Mutations in an antibody Fv modelled against an insect peptidylprolyl isomerase

The target is a peptidylprolyl isomerase from a winged insect (Pterygota), and the sequence used may be a single domain of the protein. The site combines strands and a short helical stretch, which supply several aromatic side chains, with surrounding loops, one of them rich in proline. The binder is an antibody Fv made of heavy and light variable domains. All binding outcomes here are predictions drawn from modelled target–binder complexes, with no structure or affinity measured.

Target sequence: MVKKTLQGGVAIEDLKIGNGPVAKPGRMVSVYYIGRLKQNNKSFDSTQQGPGFKFRLGSNEVIKGWDLGVAGMKVGGKRKIVCPPHMAYGSKGSPPVIPPNSTLVFEVELKGVN

Starting Fv: VH: QVQLVQSGAEVKKPGSSVKVSCKASGYNFRVSWIHWVRQAPGQGLEWMGVIFLNLGVEDYNQRFKGRVTITADESTSTAYMELSSLRSEDTAVYYCARLQQFTRAFDYWGQGTLVTVSS VL: DIVMTQTPLSLSVTPGQPASISCRSSRSLVDSNGTNDLHWYLQKPGQSPQLLIYKASSLPIGVPDRFSGSGSGTDFTLKISRVEAEDVGVYYCSQLLELPLTFGQGTKLEIK

Predicted structure:
Amino acid sequence: MVKKTLQGGVAIEDLKIGNGPVAKPGRMVSVYYIGRLKQNNKSFDSTQQGPGFKFRLGSNEVIKGWDLGVAGMKVGGKRKIVCPPHMAYGSKGSPPVIPPNSTLVFEVELKGVN
Amino acid sequence: QVQLVQSGAEVKKPGSSVKVSCKASGYNFRVSWIHWVRQAPGQGLEWMGVIFLNLGVEDYNQRFKGRVTITADESTSTAYMELSSLRSEDTAVYYCARLQQFTRAFDYWGQGTLVTVSS
Amino acid sequence: DIVMTQTPLSLSVTPGQPASISCRSSRSLVDSNGTNDLHWYLQKPGQSPQLLIYKASSLPIGVPDRFSGSGSGTDFTLKISRVEAEDVGVYYCSQLLELPLTFGQGTKLEIK
């Protein structure tokens, strides 16, 4: 059980270490995830079925906290990622679901690296 | 596999209401954004409103000013858009679409439902 | 409301030639994360709209790389490096930085 604080205050905790390929910046990754508002613990987004949510890691296709927090995961791994507002949706939030200045908590399972 | 399947075309008289359904599959319906967008013949896209069940959020384009009601039934994974006091200018194809939170764009659209309002 | 203005509204292109479509917003589309909340959709004849470009320049999986997006703030461009017959349809820009969600008027692309 290892907790780390990354740049920008992004907190990670590996819930399960995977055995497969490593998620590196520049690679396409596929994930299952649940995202919750820290303030009320309610889910605002998830992908837990099918081929997963795919994005290019390190390319600003997701929030900054994910580009930092998903890097280094191995396929089959599961990680908790806590993103402070400036590493998420900041002072504007994401109307109407994510309020301004929200800390977001994710559980992410890496399903594939390409 | 994400799918949005809408109810069939409808012909309505002015002054009546229409309720279009959008059945979702292949993802967690409760934790998703379903938007409604319409397109009159030969015209562009016009946003009508949105629902997000898990946080109890709904919001509407003020141009419809109380004529639109968007609801959802989690047990059937179905969203509904009801437009009341129909006029001939409400003749349009009505789409439901799912927003992807990270891209903030519509990654899946229903096939569209033609609603024709004629006397 | 954020107003989205597209130019041109109609475009006729010889197959294999490039095409360029402009979208201008009445306010900056830069979000708190420094990204542009500007998206492009293609509506082929008789079909629902489909996502073509998101966040100004990002290409979804399955979209051909002859499509590209650029721009920042209030001024955005969609480019097709070599137009193919399957590219016929109406192109829309959109924003969801603020509700209500708004679209440009659309640009109809036809083949000469």

Numbering is sequential along each chain and follows no antibody scheme. Binder residues are marked heavy or light, and unmarked residues belong to the target. Each variant is made from the running best, initially the starting Fv, and is compared with it.

Variant 1. Heavy R104S + light N33G. Heavy Arg104, in CDR-H3, hydrogen-bonds to Ser94, and light Asn33, in CDR-L1, rests against Lys64. Predicted affinity is much lower. Heavy Ser104 makes no lasting contact, light Gly33 only grazes Lys64, and light Ser32 leaves Gly90. Both replacements are probably too short to reach the original partners, although their effects cannot be separated.

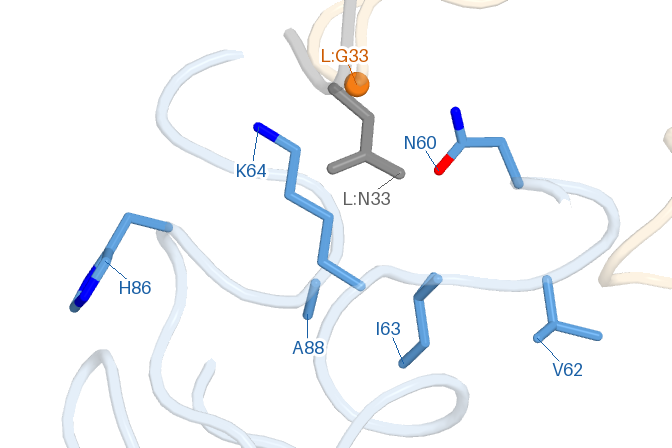
Light N33G near target Lys64, His86 and Ala88, with the old side chain in gray, the new one in orange and target residues in blue. Here and below, any dashes link polar atoms that lie close in one sampled model; the text follows the consensus of the predictions, so the two can differ.

Variant 2. Heavy Q100R + heavy Q101E. In CDR-H3, heavy Gln100 hydrogen-bonds to Tyr33 and touches Phe53. Heavy Gln101 lies against Phe44, Asp45, Tyr89 and Ile98, with hydrogen bonds to Tyr89 and Ser94. The pair gives lower predicted affinity. Heavy Arg100 bonds to Thr47 instead, while heavy Glu101 loses Tyr89 but gains a backbone bond to Asp45. Charged groups may suit this largely aromatic region less well than neutral amides, especially a carboxylate beside Asp45.

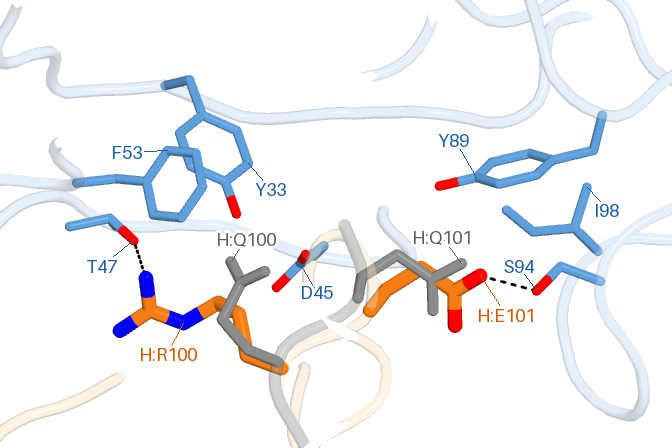
Heavy Q100R and Q101E with target Tyr33, Asp45, Thr47, Phe53, Tyr89 and Ser94.

Variant 3. Heavy V31Q + heavy F102R. Heavy Val31, in CDR-H1, covers Ser43, Phe44 and Asp45. Heavy Phe102, in CDR-H3, occupies a pocket lined by Tyr33, Phe53, Val62, Ile63, Trp66 and Phe106. Predicted affinity is far lower. The complex cannot be modelled reliably, so the new contacts are unknown. The cost of burying a charge in a hydrophobic pocket is a plausible cause, though heavy Gln31 may contribute.

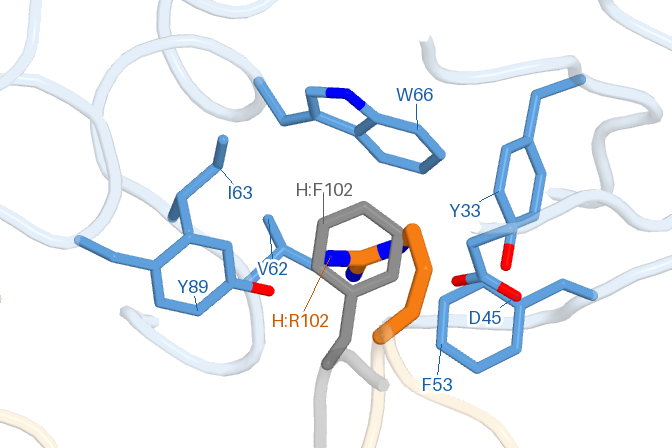
Heavy F102R with target Tyr33, Phe53, Val62, Ile63 and Trp66.

Variant 4. Heavy N28V + light N33D. Heavy Asn28, in CDR-H1, only skims Ser46 and Gln49, and light Asn33 contacts Lys64. The variant has lower predicted affinity. Heavy Val28 remains peripheral, and light Asp33 forms no stable contact, despite the prospect of a salt bridge to Lys64. Light Tyr54 also loses its hydrogen bond to Glu61, and contacts with Gly90 and Pro95 lapse. The new charge may unsettle the light-chain side of the interface.

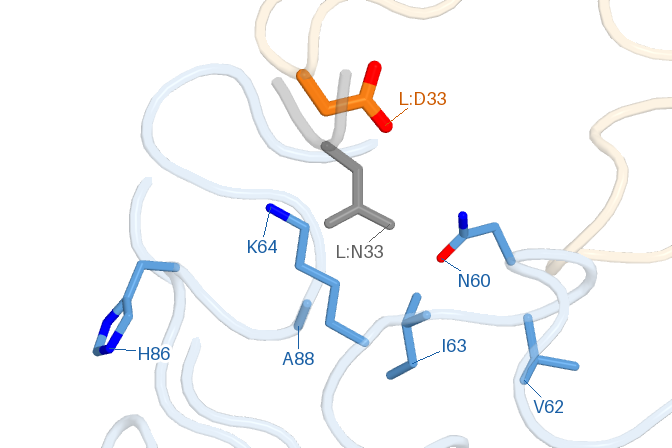
Light N33D with target Asn60, Lys64, His86 and Ala88.

Variant 5. Light S58I. Light Ser58, in CDR-L2, makes only glancing contact with Glu61. Predicted affinity is higher, and this variant becomes the running best. Light Ile58 sits against Glu61, probably covering surface that serine is too small to reach. This seems to outweigh the loss of the light Tyr54 hydrogen bond to Glu61 and of the light Asn33 contact with Lys64.

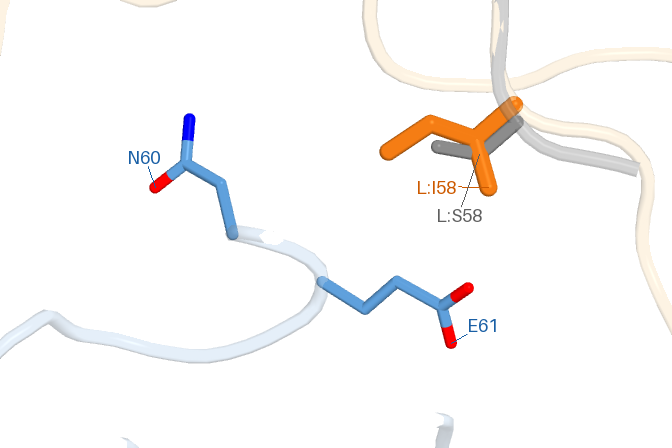
Light S58I beside target Asn60 and Glu61.

Variant 6. Heavy W33P + heavy Q101E. Heavy Trp33, in CDR-H1, lies across Pro95, Pro96 and Val97 and hydrogen-bonds to the Phe44 backbone. Heavy Gln101 bonds to Tyr89 and Ser94 and touches Phe44, Asp45 and Ile98. Together the mutations lower predicted affinity. Heavy Pro33 just reaches Val97, and heavy Glu101 keeps Asp45 and Ser94 and meets Val97 but loses Phe44, Tyr89 and Ile98. Aromatic rings stack well on prolines, so removing the indole is probably costly, and glutamate again fails to hold Tyr89.

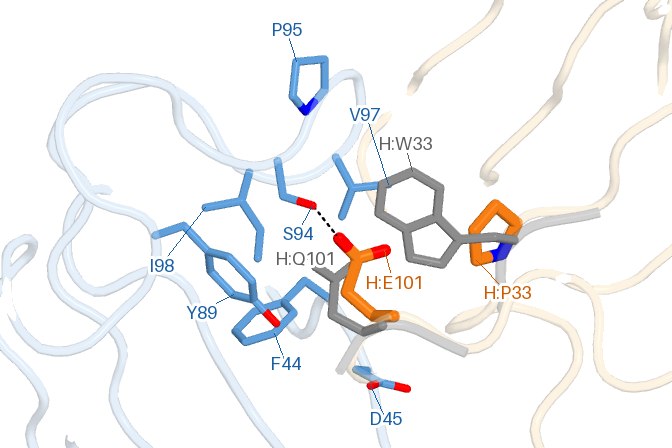
Heavy W33P and Q101E with target Phe44, Asp45, Tyr89, Ser94, Pro95 and Val97.

Variant 7. Heavy R104Y + light D31W. Heavy Arg104 lies along Ser94 and hydrogen-bonds to it, whereas light Asp31, in CDR-L1, hardly reaches Lys92. Much lower affinity is predicted. No dependable binding arrangement emerges, so contacts cannot explain the result. The bulky rings may crowd the loop carrying Lys92 and Ser94, and either could be responsible.

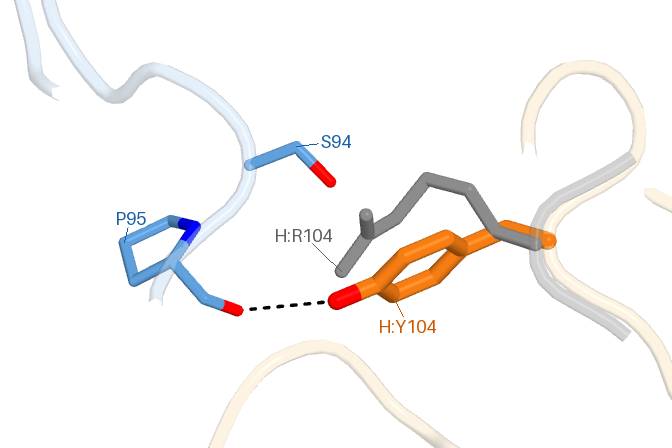
Heavy R104Y near target Ser94 and Pro95.

Variant 8. Heavy Y27F + light L97Y. Heavy Tyr27, in CDR-H1, makes a backbone hydrogen bond to Gln49, and light Leu97, in CDR-L3, brushes Lys92 and Pro95. With higher predicted affinity, this pair is carried into the running best. Light Tyr97 lies against Lys92 and bonds to it through the backbone, while light Ser32 gives up its own bond to that residue. Heavy Phe27 only grazes Gln49. An aromatic face suits the long lysine side chain, making light Tyr97 the likelier contributor, but neither mutation is tested alone.

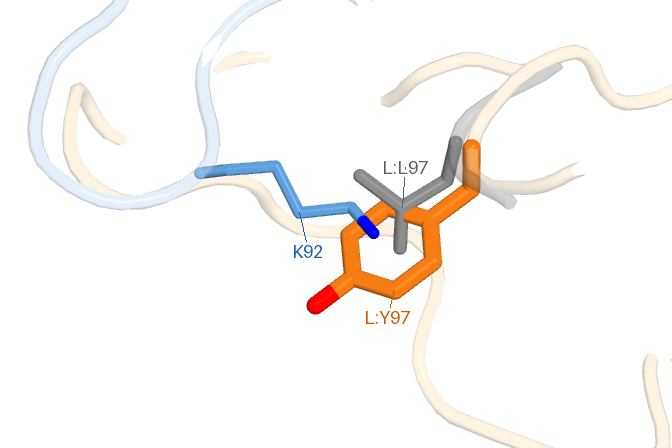
Light L97Y beside target Lys92.

Variant 9. Heavy F27Y + light N33H. Heavy Phe27 has marginal contact with Gln49, and light Asn33 now hydrogen-bonds to the Ala88 backbone. Predicted affinity comes out lower. The restored heavy Tyr27 also just brushes Gln49, while light His33 trades the Ala88 bond for contact with Lys64 and His86. A small amide may fit this polar spot better than a ring, though the reversion could also matter.

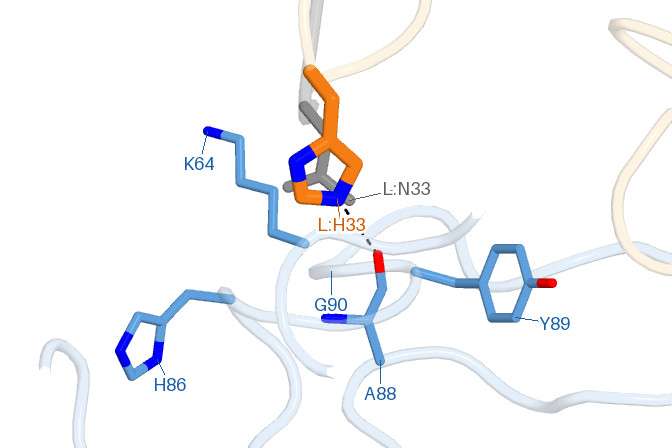
Light N33H with target Lys64, His86 and Ala88.

Variant 10. Heavy R104A + light Y97F. Heavy Arg104 hydrogen-bonds to Ser94, and light Tyr97 holds Lys92 through side-chain contact and a backbone bond. The result is lower predicted affinity. Light Phe97 preserves both interactions, whereas heavy Ala104 has no persistent partner. This points to the missing arginine more than the missing hydroxyl, without proving it.

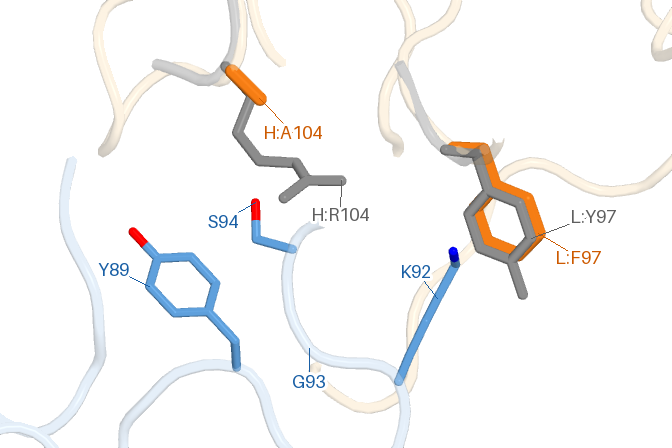
Light Y97F and heavy R104A with target Tyr89, Lys92, Gly93 and Ser94.

Variant 11. Heavy F27H + light I61L. Heavy Phe27 skims Gln49, and light Ile61, in CDR-L2, rests on Met28 and Lys54. Predicted affinity is essentially unchanged, and the running best is retained. Heavy His27 likewise skims Gln49, and light Leu61 meets its partners only loosely. Both positions appear to tolerate similarly sized replacements, unless opposing effects cancel.

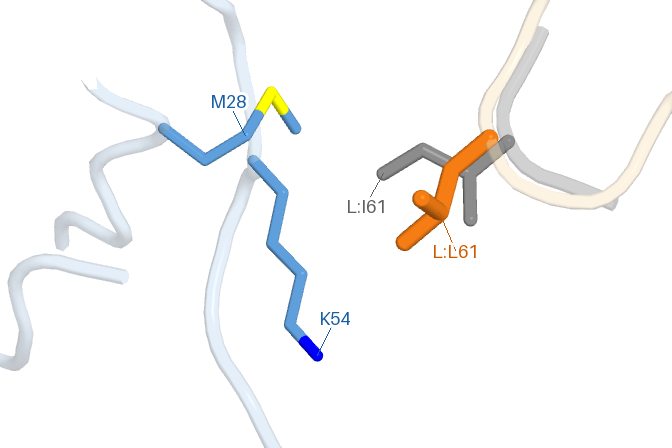
Light I61L near target Met28 and Lys54.

Variant 12. Heavy G26N + heavy F102Y. Heavy Gly26, in CDR-H1, is at the fringe near Gln49, and heavy Phe102 fills the hydrophobic pocket. Here predicted affinity is far lower. Heavy Asn26 stays at the fringe. Heavy Tyr102 keeps Phe53, Val62 and Trp66 but loses Tyr33, Ile63 and Phe106, and adjacent heavy Gln101 loses its Ile98 contact and its backbone bond to Tyr89. The pocket probably accommodates the hydroxyl poorly, displacing the loop, although replacing a glycine could add backbone strain.

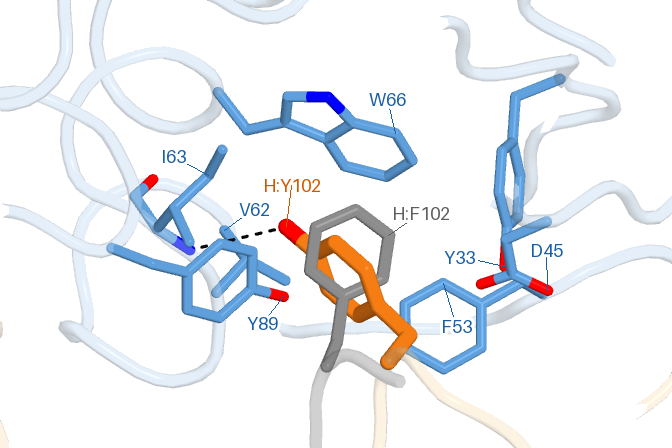
Heavy F102Y with target Tyr33, Phe53, Val62, Ile63, Trp66 and Tyr89.

Variant 13. Heavy Q100L. Heavy Gln100 hydrogen-bonds to Tyr33 and touches Phe53. On its own, this mutation yields lower predicted affinity. Heavy Leu100 keeps Phe53 but cannot make the side-chain bond, and the backbone bond of heavy Gln101 moves from Tyr89 to Asp45. Since the arginine in variant 2 also loses Tyr33, the position seems to need a polar group correctly placed for that residue.

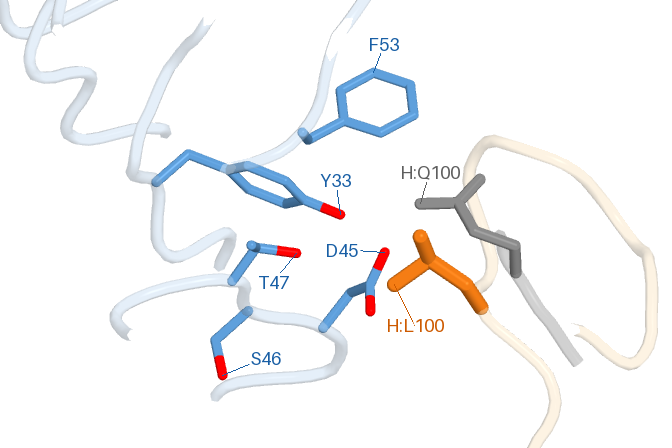
Heavy Q100L with target Tyr33, Thr47 and Phe53.

Variant 14. Heavy V31I + heavy F102I. Heavy Val31 covers Ser43, Phe44 and Asp45, and heavy Phe102 contacts Tyr33, Phe53, Val62, Ile63, Trp66 and Phe106. Predicted affinity is higher, making this the new running best. Heavy Ile31 keeps the same partners. Heavy Ile102 touches only Tyr33, Phe53 and Trp66 of that group, but gains a backbone bond to Asp45, as does heavy Gln101. Heavy Gln100 adds a bond to Thr47, and heavy Phe27 a backbone bond to Gln49. A smaller, still nonpolar residue in the pocket may let CDR-H3 settle against the target strand, though heavy Ile31 may share the credit.

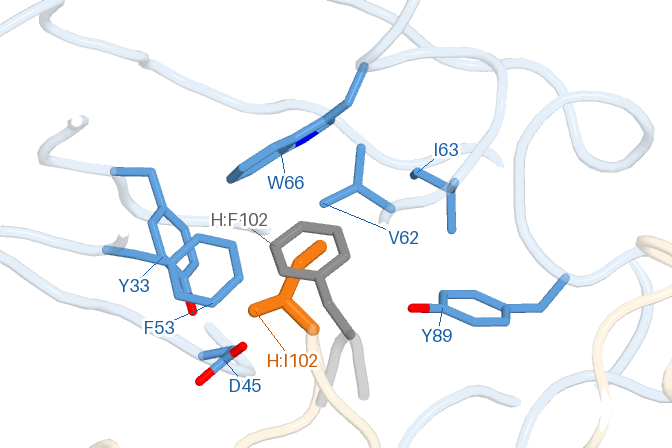
Heavy F102I with target Tyr33, Asp45, Phe53 and Trp66.

Variant 15. Heavy F52H + heavy R104G. Heavy Phe52, in CDR-H2, lies against Phe44. Heavy Arg104 runs along Ser94, bonding to it and to the Pro95 backbone. This combination has lower predicted affinity. Heavy His52 keeps Phe44 and adds a bond to its backbone, but heavy Gly104 makes no lasting contact, and heavy Ile31 shifts from Phe44 and Asp45 to Ile34 and Ser46. The new bond probably cannot offset the lost arginine and this rearrangement.

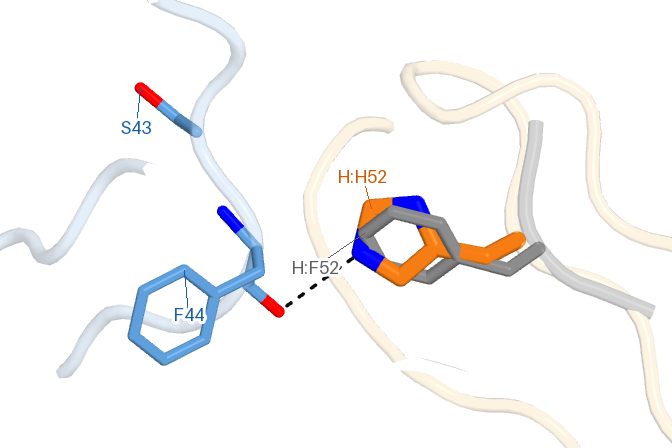
Heavy F52H beside target Ser43 and Phe44.

The best design overall is variant 14, which carries heavy Y27F + V31I + F102I and light S58I + L97Y. Its predicted affinity is much higher than that of the starting Fv, and its interface is modelled with confidence.

Final Fv: VH: QVQLVQSGAEVKKPGSSVKVSCKASGFNFRISWIHWVRQAPGQGLEWMGVIFLNLGVEDYNQRFKGRVTITADESTSTAYMELSSLRSEDTAVYYCARLQQITRAFDYWGQGTLVTVSS VL: DIVMTQTPLSLSVTPGQPASISCRSSRSLVDSNGTNDLHWYLQKPGQSPQLLIYKASILPIGVPDRFSGSGSGTDFTLKISRVEAEDVGVYYCSQLYELPLTFGQGTKLEIK

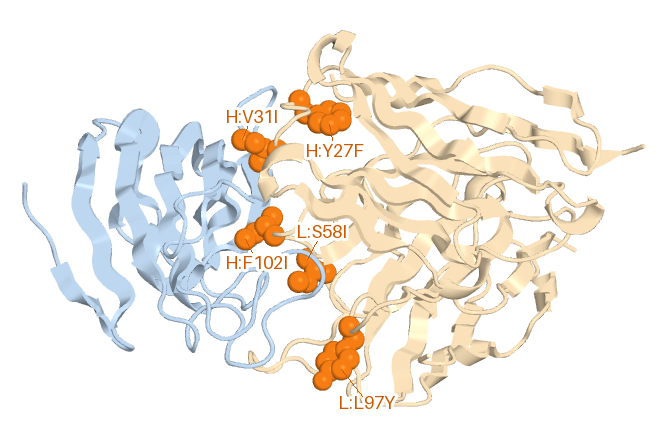
The whole final complex, with the target in pale blue, the binder in pale orange and side chains that differ from the start as orange spheres.

The predictions favor an interface centred on CDR-H3, with a nonpolar side chain at heavy 102 against Tyr33, Phe53 and Trp66. Isoleucine and phenylalanine both serve, whereas the variants with arginine or tyrosine there are much weaker in prediction. Neutral glutamines are preferred at heavy 100, for Tyr33 and Thr47, and at heavy 101, for Tyr89 and Ser94. Arginine at heavy 104 reaches Ser94 and Pro95, and every variant replacing it has lower predicted affinity, though each also carries another mutation.

Around this core, the models favor a branched aliphatic residue at heavy 31 over Ser43 to Asp45, tryptophan at heavy 33 on the proline-rich loop, isoleucine at light 58 against Glu61, an aromatic ring at light 97 beside Lys92, and asparagine at light 33 near Ala88. Heavy 27 and light 61 appear more permissive. The changes to avoid are polar groups in the pocket, charge at heavy 100 or 101, and replacements that strip hydrogen bonds from heavy 100, heavy 104 or light 33.